Q: How can an antibody grip a surface where greasy side chains lie among polar and charged ones, which are costly to pull out of water? That is the problem at a largely helical site on a eukaryotic SCP2 domain-containing protein.

The target is: MILSSDAVFQKISDGLKGNEAKAKAVNGVFLYKITKDGKAVKEWTLDLKNAKIYEGPAKDVKVDTTLTVSDEDMVDIAVGKLNPQSAFMKGKLKIAGNIMLTQKLAPLLKQADAKL

The starting antibody Fv is: VH: QVQLVQSGAEVKKPGSSVKVSCKASGYTFTDSFTSWVRQAPGQGLEYLGYIDNYDDDTNYNDKFKGRVTITADKSTSTAYMELSSLRSEDTAVYYCARIDISGFKFDVGVWGQGTMVTVSS VL: DVVMTQSPLSLPVTLGQPASISCRSSQSVPESNGRNNLYWFQQRPGQSPRRLIYKISNRDSGVPDRFSGSGSGTDFTLKISRVEAEDVGVYYCMQLLGFLLTFGQGTKLEIK

Folding the sequences together gives this model.
Amino acid sequence: MILSSDAVFQKISDGLKGNEAKAKAVNGVFLYKITKDGKAVKEWTLDLKNAKIYEGPAKDVKVDTTLTVSDEDMVDIAVGKLNPQSAFMKGKLKIAGNIMLTQKLAPLLKQADAKL
Amino acid sequence: QVQLVQSGAEVKKPGSSVKVSCKASGYTFTDSFTSWVRQAPGQGLEYLGYIDNYDDDTNYNDKFKGRVTITADKSTSTAYMELSSLRSEDTAVYYCARIDISGFKFDVGVWGQGTMVTVSS
Amino acid sequence: DVVMTQSPLSLPVTLGQPASISCRSSQSVPESNGRNNLYWFQQRPGQSPRRLIYKISNRDSGVPDRFSGSGSGTDFTLKISRVEAEDVGVYYCMQLLGFLLTFGQGTKLEIK
């Protein structure tokens, strides 16, 4: 299934090229669960400990933080239409595990948006 | 430093509307929600609704749906609450309060000084 | 919808004696991921609410140590170890859950 949020993860992946030290400084593994019509339809793993981003569940690493968000809301966060803390408060973004690591992710997401 | 300053007291007739302002200073307005709470004389605190200062998304207590409108002006860092079709039961002190969501903090500790709204014939 | 129920609603206390106020939530208050947003507010006569306790048990700046908060799940307590004359007022528990501020009915503390 092709989703609008795929472009977001592709831009994050592209932004990691040449910025591996910044990714590793985050020192976390993030699992994104993307929903559509209330159903989980895709997963992305941001293994920033190894500066790797890929579709699907985590491979041979422990997930520190799981984020659940709709396809549309993920795009809106990436382009700056939806504040991620507000989305979390409203229940549009669900976060399980180490929420403090999510704060370290913001510079990488902002960097990807700036390349749009 | 961090401060919410509300507009002054108002005396209104039944059937009219009131609009209370709440000017924020000392923080990034768009990193917060503005919530509204009222207190009738001798009564408890009653929640009216909130606005997300970033995207203007609102949520209203069902008791007040259809009569309450909450807005925000990012350029002046000011939130507004308008209550229409006023009745004597709407006589209360109206408070704004900040919900700080920056850094996933979710902190409610800053309140405006209150605005007395008196509805009488 | 979350309902916060305070007990007692009226609390006459002899000066210097302890006081205890209960707050019960109709839904469990989350403790993980920083979503533990149960508060206690004090409102003295003629004043705006003042925060006393945030995140169940943390005293706000300038709050005397005779005030303490505790609890978990659905049951929370505000205690005043020795009531002073300045403690007269109404005490509210409040939960920020989802998108809403939900208040208890208030407990009026009086010196008898």
């Amino acid at each position: 299934m092709i989703l609008s949020s795929d472009a977001v993860f592709q831009k994050i992946s592209d932004g990691l090229k040449g910025n591996e030290a910044k990714a590793k400084a985050v020192n976390g593994v993030f699992l994104y669960k993307i929903t559509k019509d209330g159903k989980a339809v895709k997963e992305w793993t941001l293994d920033l400990k190894n500066a790797k981003i890929y579709e699907g569940p985590a491979k041979d690493v422990k997930v520190d933080t799981t984020l659940t968000v709709s396809d549309e809301d993920m795009v809106d966060i990436a382009v700056g239409k939806l504040n991620p803390q507000s989305a979390f408060m409203k229940g549009k973004l669900k976060i399980a595990g180490n929420i403090m690591l999510t704060q370290k992710l913001a510079p990488l997401l902002k960097q990807a948006d700036a390349k749009l | 430093q961090v401060q919410l300053v509300q507009s002054g007291a108002e005396v209104k007739k039944p059937g009219s509307s009131v609009k209370v302002s709440c000017k924020a200073s000392g923080y990034t307005f768009t990193d917060s929600f503005t919530s509204w709470v009222r207190q009738a004389p001798g009564q408890g605190l009653e929640y009216l609704g909130y606005i997300d200062n970033y995207d203007d998304d609102t949520n209203y207590n069902d008791k007040f749906k259809g009569r309450v409108t909450i807005t925000a002006d990012k350029s002046t860092s000011t939130a507004y609450m308008e209550l229409s079709s006023l009745r004597s039961e709407d006589t209360a002190v109206y408070y704004c309060a900040r919900i700080d969501i920056s850094g996933f903090k979710f902190d409610v500790g800053v309140w405006g000084q209150g605005t007395m709204v008196t509805v009488s014939s | 919808d979350v309902v916060m129920t305070q007990s007692p609603l009226s609390l006459p206390v002899t000066l210097g004696q302890p006081a205890s106020i209960s707050c019960r939530s109709s839904q469990s208050v989350p403790e993980s991921n920083g979503r533990n947003n149960l508060y206690w507010f004090q409102q003295r006569p003629g004043q705006s609410p003042r925060r006393l306790i945030y995140k169940i048990s943390n005293r706000d700046s300038g709050v005397p140590d005779r005030f303490s908060g505790s609890g978990s799940g659905t049951d929370f307590t505000l205690k005043i170890s020795r009531v002073e004359a300045e403690d007269v007022g109404v005490y509210y528990c409040m939960q920020l859950l989802g998108f809403l501020l939900t208040f208890g009915q208030g407990t009026k503390l009086e010196i008898k």

A: Covering such a site means matching its shape while replacing water's hydrogen bonds. All the structures and binding effects described here come from a prediction model, not from laboratory measurement. Numbering is sequential along each chain. HC and LC mark the antibody's heavy and light chains, and residues with neither label belong to the target. Each mutant is built from and compared with the reference, the best design so far. At first this is the starting Fv, which has no reliably predicted position on the target.

Q: What does HC D52S + HC F106V do?

A: It is predicted to be harmful. It removes a charge from CDR-H2 and a ring from CDR-H3, but neither design docks convincingly, so contacts cannot explain the result.

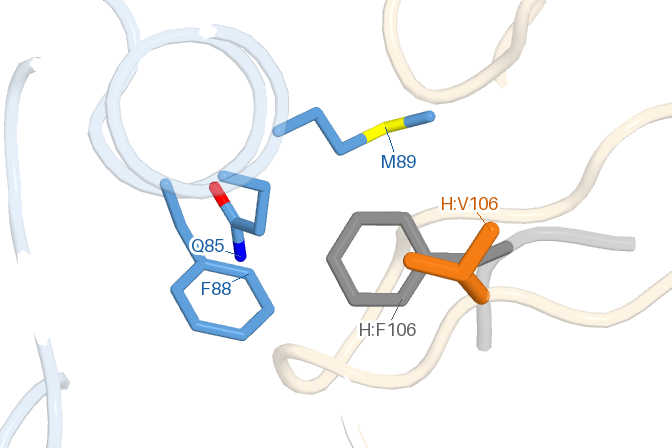
HC F106V is shown with the old side chain gray, the new one orange, and target Gln85, Phe88 and Met89 blue. Throughout, dashed lines are the polar contacts of just the one model drawn; some don't hold up in repeat predictions, and the text doesn't count them.

Q: And LC R35S?

A: Losing this CDR-L1 arginine is predicted to be harmless, though no gain. The placement remains uncertain, and the reference stays.

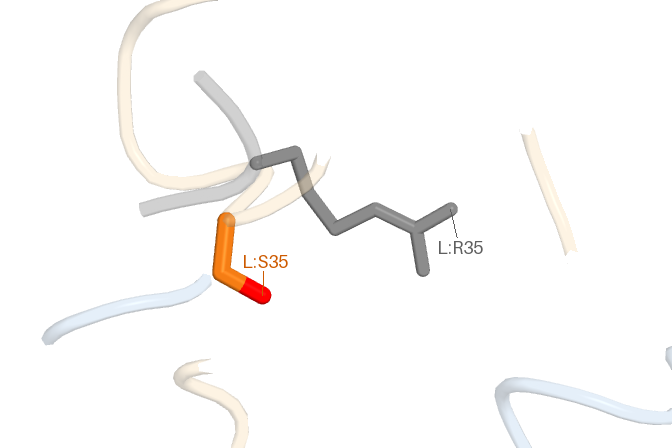
LC R35S is shown with the old binder laid onto the new pose and no target residue near enough to draw.

Q: How does HC D52Y + HC F104P fare?

A: The calculation disfavors it. Proline may constrain CDR-H3 awkwardly, but without a trustworthy complex that is a guess, and the tyrosine could equally be responsible.

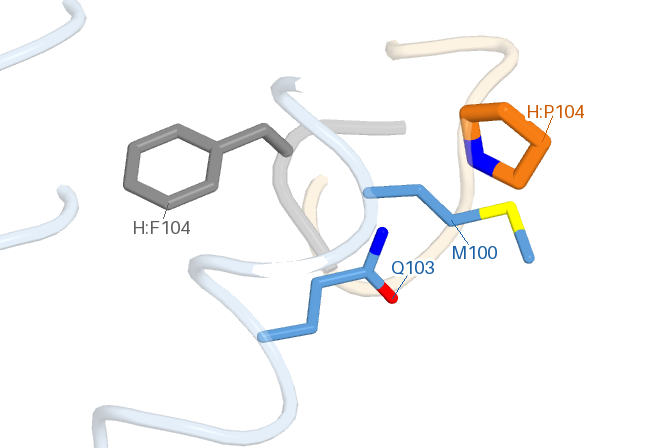
HC F104P appears with target Met100 and Gln103, the old binder laid onto the new pose.

Q: What about HC G103S + LC F99P?

A: This pair is strongly favored and becomes the reference, now with a defined interface. HC Ser103 in CDR-H3 only grazes Gln85 and Gln103, and LC Pro99 in CDR-L3 only brushes Met89. Both allow less backbone freedom than the residues they replace, so they may work by shaping their loops. Neither can be credited alone.

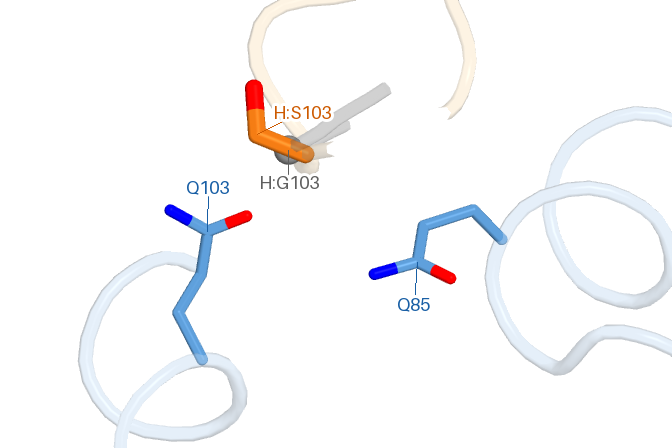
HC G103S is shown beside target Gln85 and Gln103.

Q: From there, what comes of HC F106N + LC P99F?

A: It is predicted to be very harmful. HC Phe106 lies against Gln85, Phe88 and Met89, whereas the small, polar asparagine reaches only Met89. The restored LC Phe99 meets Met89 and Lys90, but two hydrogen bonds disappear: one from the HC Phe104 backbone to Gln103, and one from LC Arg35 to the Met89 backbone. Either mutation could be to blame.

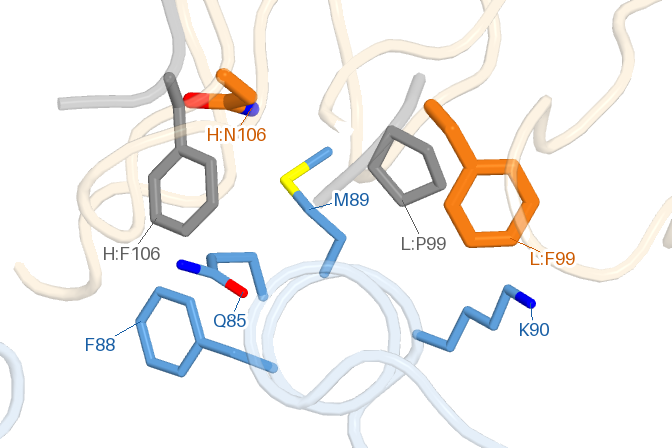
HC F106N + LC P99F is shown with target Gln85, Phe88, Met89 and Lys90.

Q: What happens with HC D52P?

A: The calculation strongly disfavors it. HC Asp52 hydrogen-bonds to Ser86 and forms a salt bridge with Lys90. Proline can do neither and may also distort CDR-H2, which could explain why this mutant has no dependable placement.

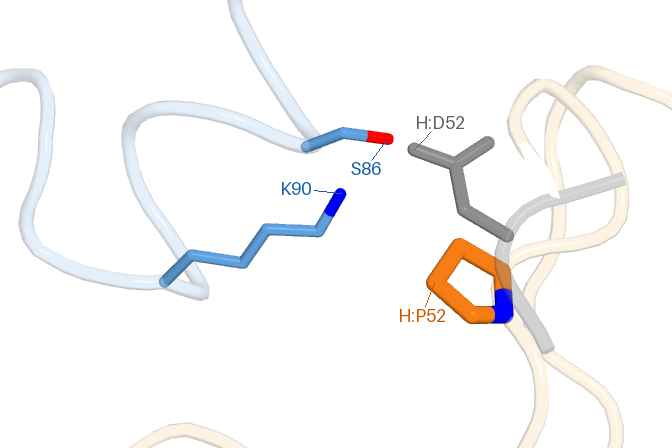
HC D52P appears next to target Ser86 and Lys90.

Q: And HC D52T + HC F104Y?

A: This comes out as harmless, leaving the reference unchanged. Threonine gives up the salt bridge and the Ser86 bond but hydrogen-bonds to Lys90, which may partly compensate. Like HC Phe104, the tyrosine nestles among Gln85, Phe88, Ile95, Ile99, Thr102 and Gln103 and keeps the backbone bond to Gln103. That largely nonpolar pocket seems to accept either ring.

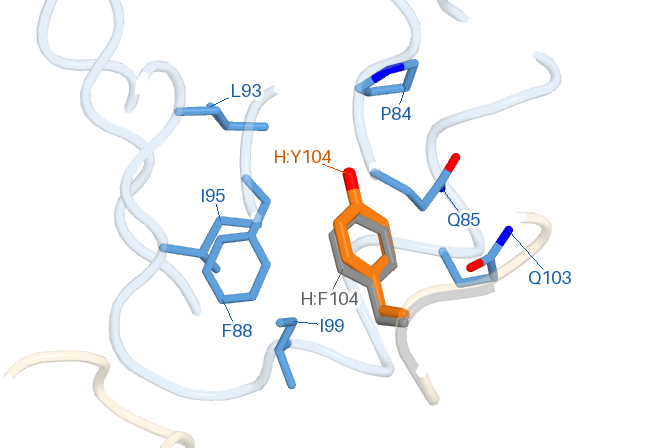
HC F104Y is shown among target residues including Gln85, Phe88, Ile95, Ile99 and Gln103.

Q: What does HC F33Y do in CDR-H1?

A: It is predicted to do great harm. HC Phe33 rests against Ser86 and Met89, and tyrosine keeps Met89 while hydrogen-bonding to Ser86. Despite some new contacts elsewhere, the bonds from HC Phe104 to Gln103 and from LC Arg35 to Met89 are lost, and HC Phe106 leaves Gln85. Accommodating one hydroxyl apparently shifts the wider interface.

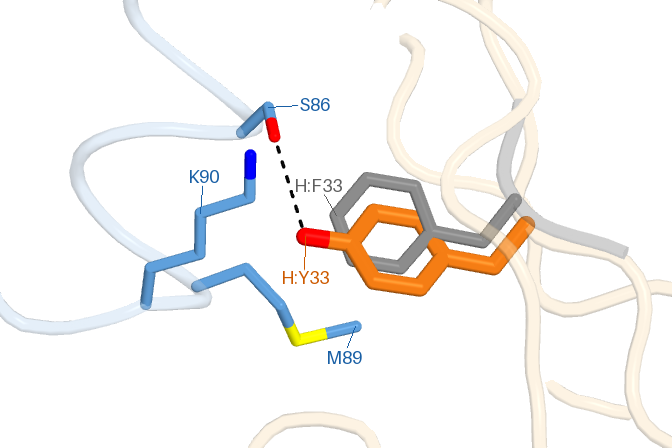
HC F33Y is drawn with target Ser86, Met89 and Lys90.

Q: How about LC N33D?

A: The calculation is indifferent, so it is not kept. Asparagine and aspartate both just skim target Ile99, suggesting that this CDR-L1 position is peripheral enough to tolerate a charge.

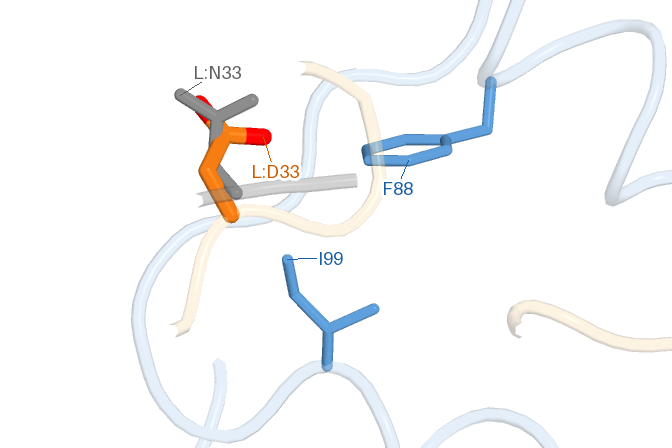
LC N33D appears near target Phe88 and Ile99.

Q: What is the effect of HC F106L?

A: It is disfavored. Leucine still covers Phe88 and Met89 but misses Gln85, and the HC Phe104 backbone bond to Gln103 goes, although other HC residues gain contacts. Being greasy seems insufficient here, and the ring's reach and flat face probably matter.

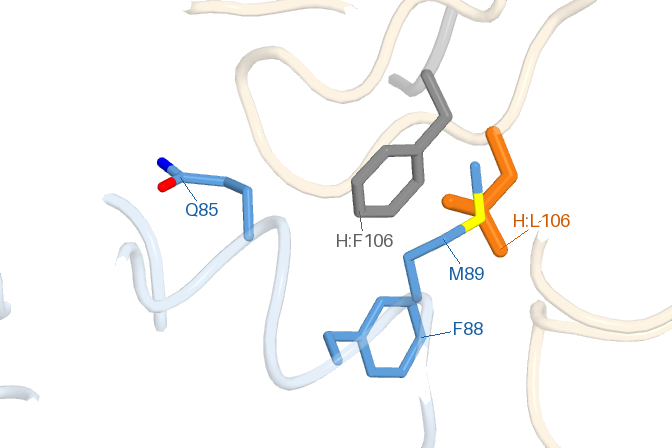
HC F106L is shown against target Gln85, Phe88 and Met89.

Q: And HC D52M + HC Y54L?

A: Predicted harm is large, and the Fv no longer docks reliably. In the reference, HC Asp52 engages Ser86 and Lys90, while HC Tyr54 hydrogen-bonds to the Gly80 backbone. Two nonpolar replacements presumably leave those groups without partners, though their shares of the damage are unknown.

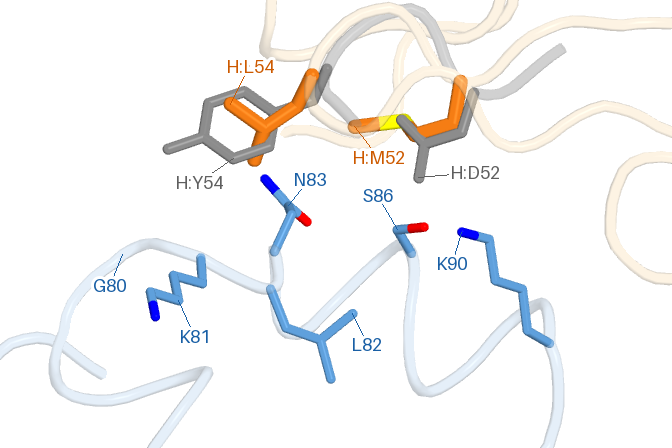
HC D52M + HC Y54L is shown with target Gly80 through Asn83, Ser86 and Lys90.

Q: What follows from HC S103L + LC R35T?

A: The pair is heavily disfavored. LC Arg35 leans on Phe88 and hydrogen-bonds to the backbones of Phe88 and Met89, whereas the short threonine makes no lasting contact. HC Leu103 gains a backbone bond to Gln103, but HC Phe104 loses its own. The arginine's lost reach is a plausible cause, as is the added bulk in CDR-H3.

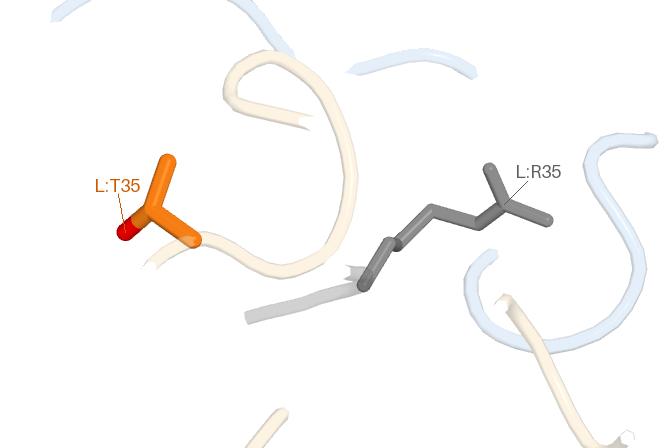
LC R35T is shown with the old binder laid onto the new pose and no target residue within drawing range.

Q: How does HC D57S compare?

A: It is predicted to be harmless, without displacing the reference. A CDR-H2 salt bridge to Lys90 becomes a hydrogen bond, perhaps sufficient with HC Asp52 nearby. LC Arg35 also loses both bonds to the target backbone, so those do not appear essential.

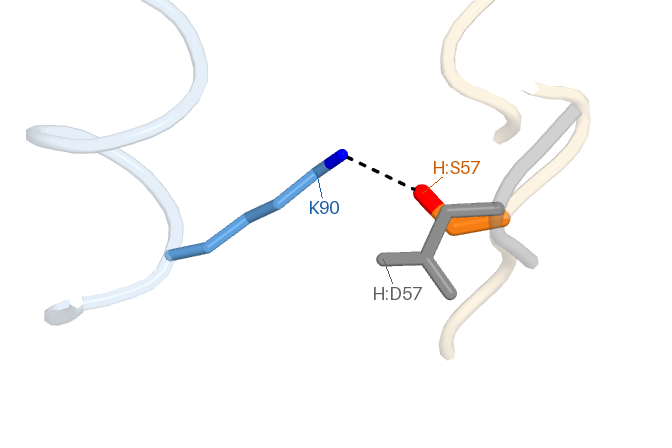
HC D57S is drawn beside target Lys90.

Q: What about HC D52K + LC R35M?

A: The calculation disfavors it sharply and finds no credible docking. Lysine puts a positive charge where aspartate pairs with Lys90, probably causing repulsion. Methionine cannot reproduce the arginine's hydrogen bonds to Phe88 and Met89, so it may contribute too.

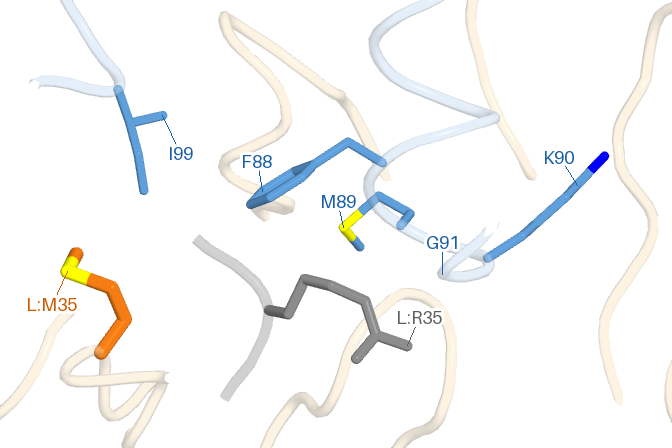
LC R35M is laid onto the earlier design's pose, with target Phe88, Met89, Lys90, Gly91 and Ile99.

Q: And HC F33I?

A: It is predicted to be helpful and becomes the reference. Where phenylalanine presses on Ser86 and Met89, isoleucine hardly reaches Met89. Meanwhile HC Tyr54 settles against Leu82 and Asn83, and HC Ile99 against Met89. A smaller side chain may let its neighbors seat better, which would also fit the result with the larger tyrosine. Those same contacts appear in disfavored mutants, however, so they are not a full explanation.

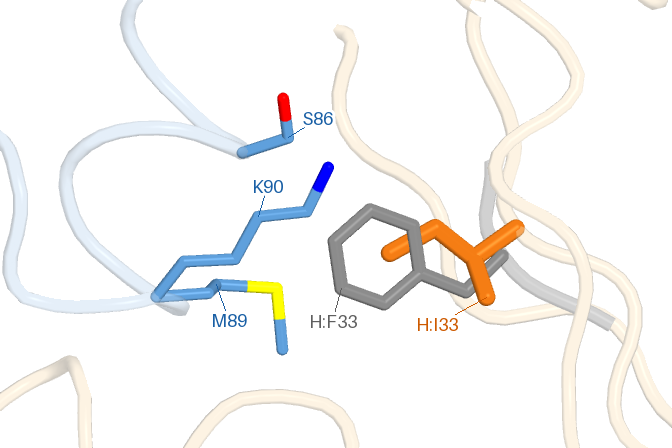
HC F33I is shown with target Ser86, Met89 and Lys90.

Q: What does LC G34I + LC L96V do on that background?

A: The prediction is that it is harmful. In CDR-L1, isoleucine contacts Phe88, which glycine only skirts, but in CDR-L3 the shorter valine loses leucine's hold on Met89. HC Phe104 also loses Thr102 and its bond to Gln103, and HC Lys105 leaves Met100. Added bulk in one loop or a gap in the other may unseat CDR-H3.

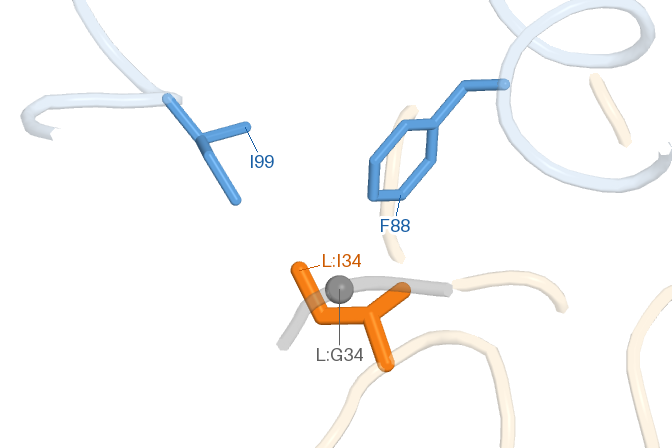
LC G34I appears with target Phe88 and Ile99.

Q: Which design stands best overall?

A: The one carrying HC F33I + HC G103S + LC F99P, which is strongly favored over the start and has a confidently predicted interface.

Its sequence is: VH: QVQLVQSGAEVKKPGSSVKVSCKASGYTFTDSITSWVRQAPGQGLEYLGYIDNYDDDTNYNDKFKGRVTITADKSTSTAYMELSSLRSEDTAVYYCARIDISSFKFDVGVWGQGTMVTVSS VL: DVVMTQSPLSLPVTLGQPASISCRSSQSVPESNGRNNLYWFQQRPGQSPRRLIYKISNRDSGVPDRFSGSGSGTDFTLKISRVEAEDVGVYYCMQLLGPLLTFGQGTKLEIK

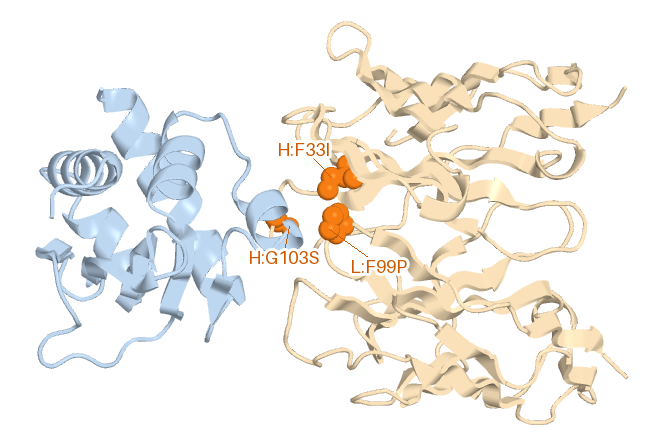
The whole final complex shows the target in pale blue, the binder in pale orange, and the side chains that differ from the start as orange spheres.

Q: So what does this target want from a binder?

A: The predictions favor a nonpolar center with a polar flank. An aromatic ring at HC 104 fills the pocket around target Phe88, Ile95 and Ile99, and HC Phe106 spans Gln85, Phe88 and Met89. HC Ile99, LC Leu96, LC Pro99 and the long LC Arg35 close around Met89. On the flank, HC Asp52, HC Asp55 and HC Asp57 pair with Lys90, and HC Tyr54 bonds to the Gly80 backbone. A small hydroxyl side chain can be tolerated at HC 52 or HC 57. Lightly contacting positions count too: isoleucine is favored at HC 33, as is HC Ser103 together with LC Pro99.

The calculation disfavors tyrosine at HC 33, proline at HC 52 and smaller side chains at HC 106. Paired mutations also caution against bulky or positive residues at HC 52. Finally, the HC Phe104 backbone bond to Gln103 looks worth preserving, since it repeatedly vanishes in disfavored mutants, even those that gain contacts elsewhere.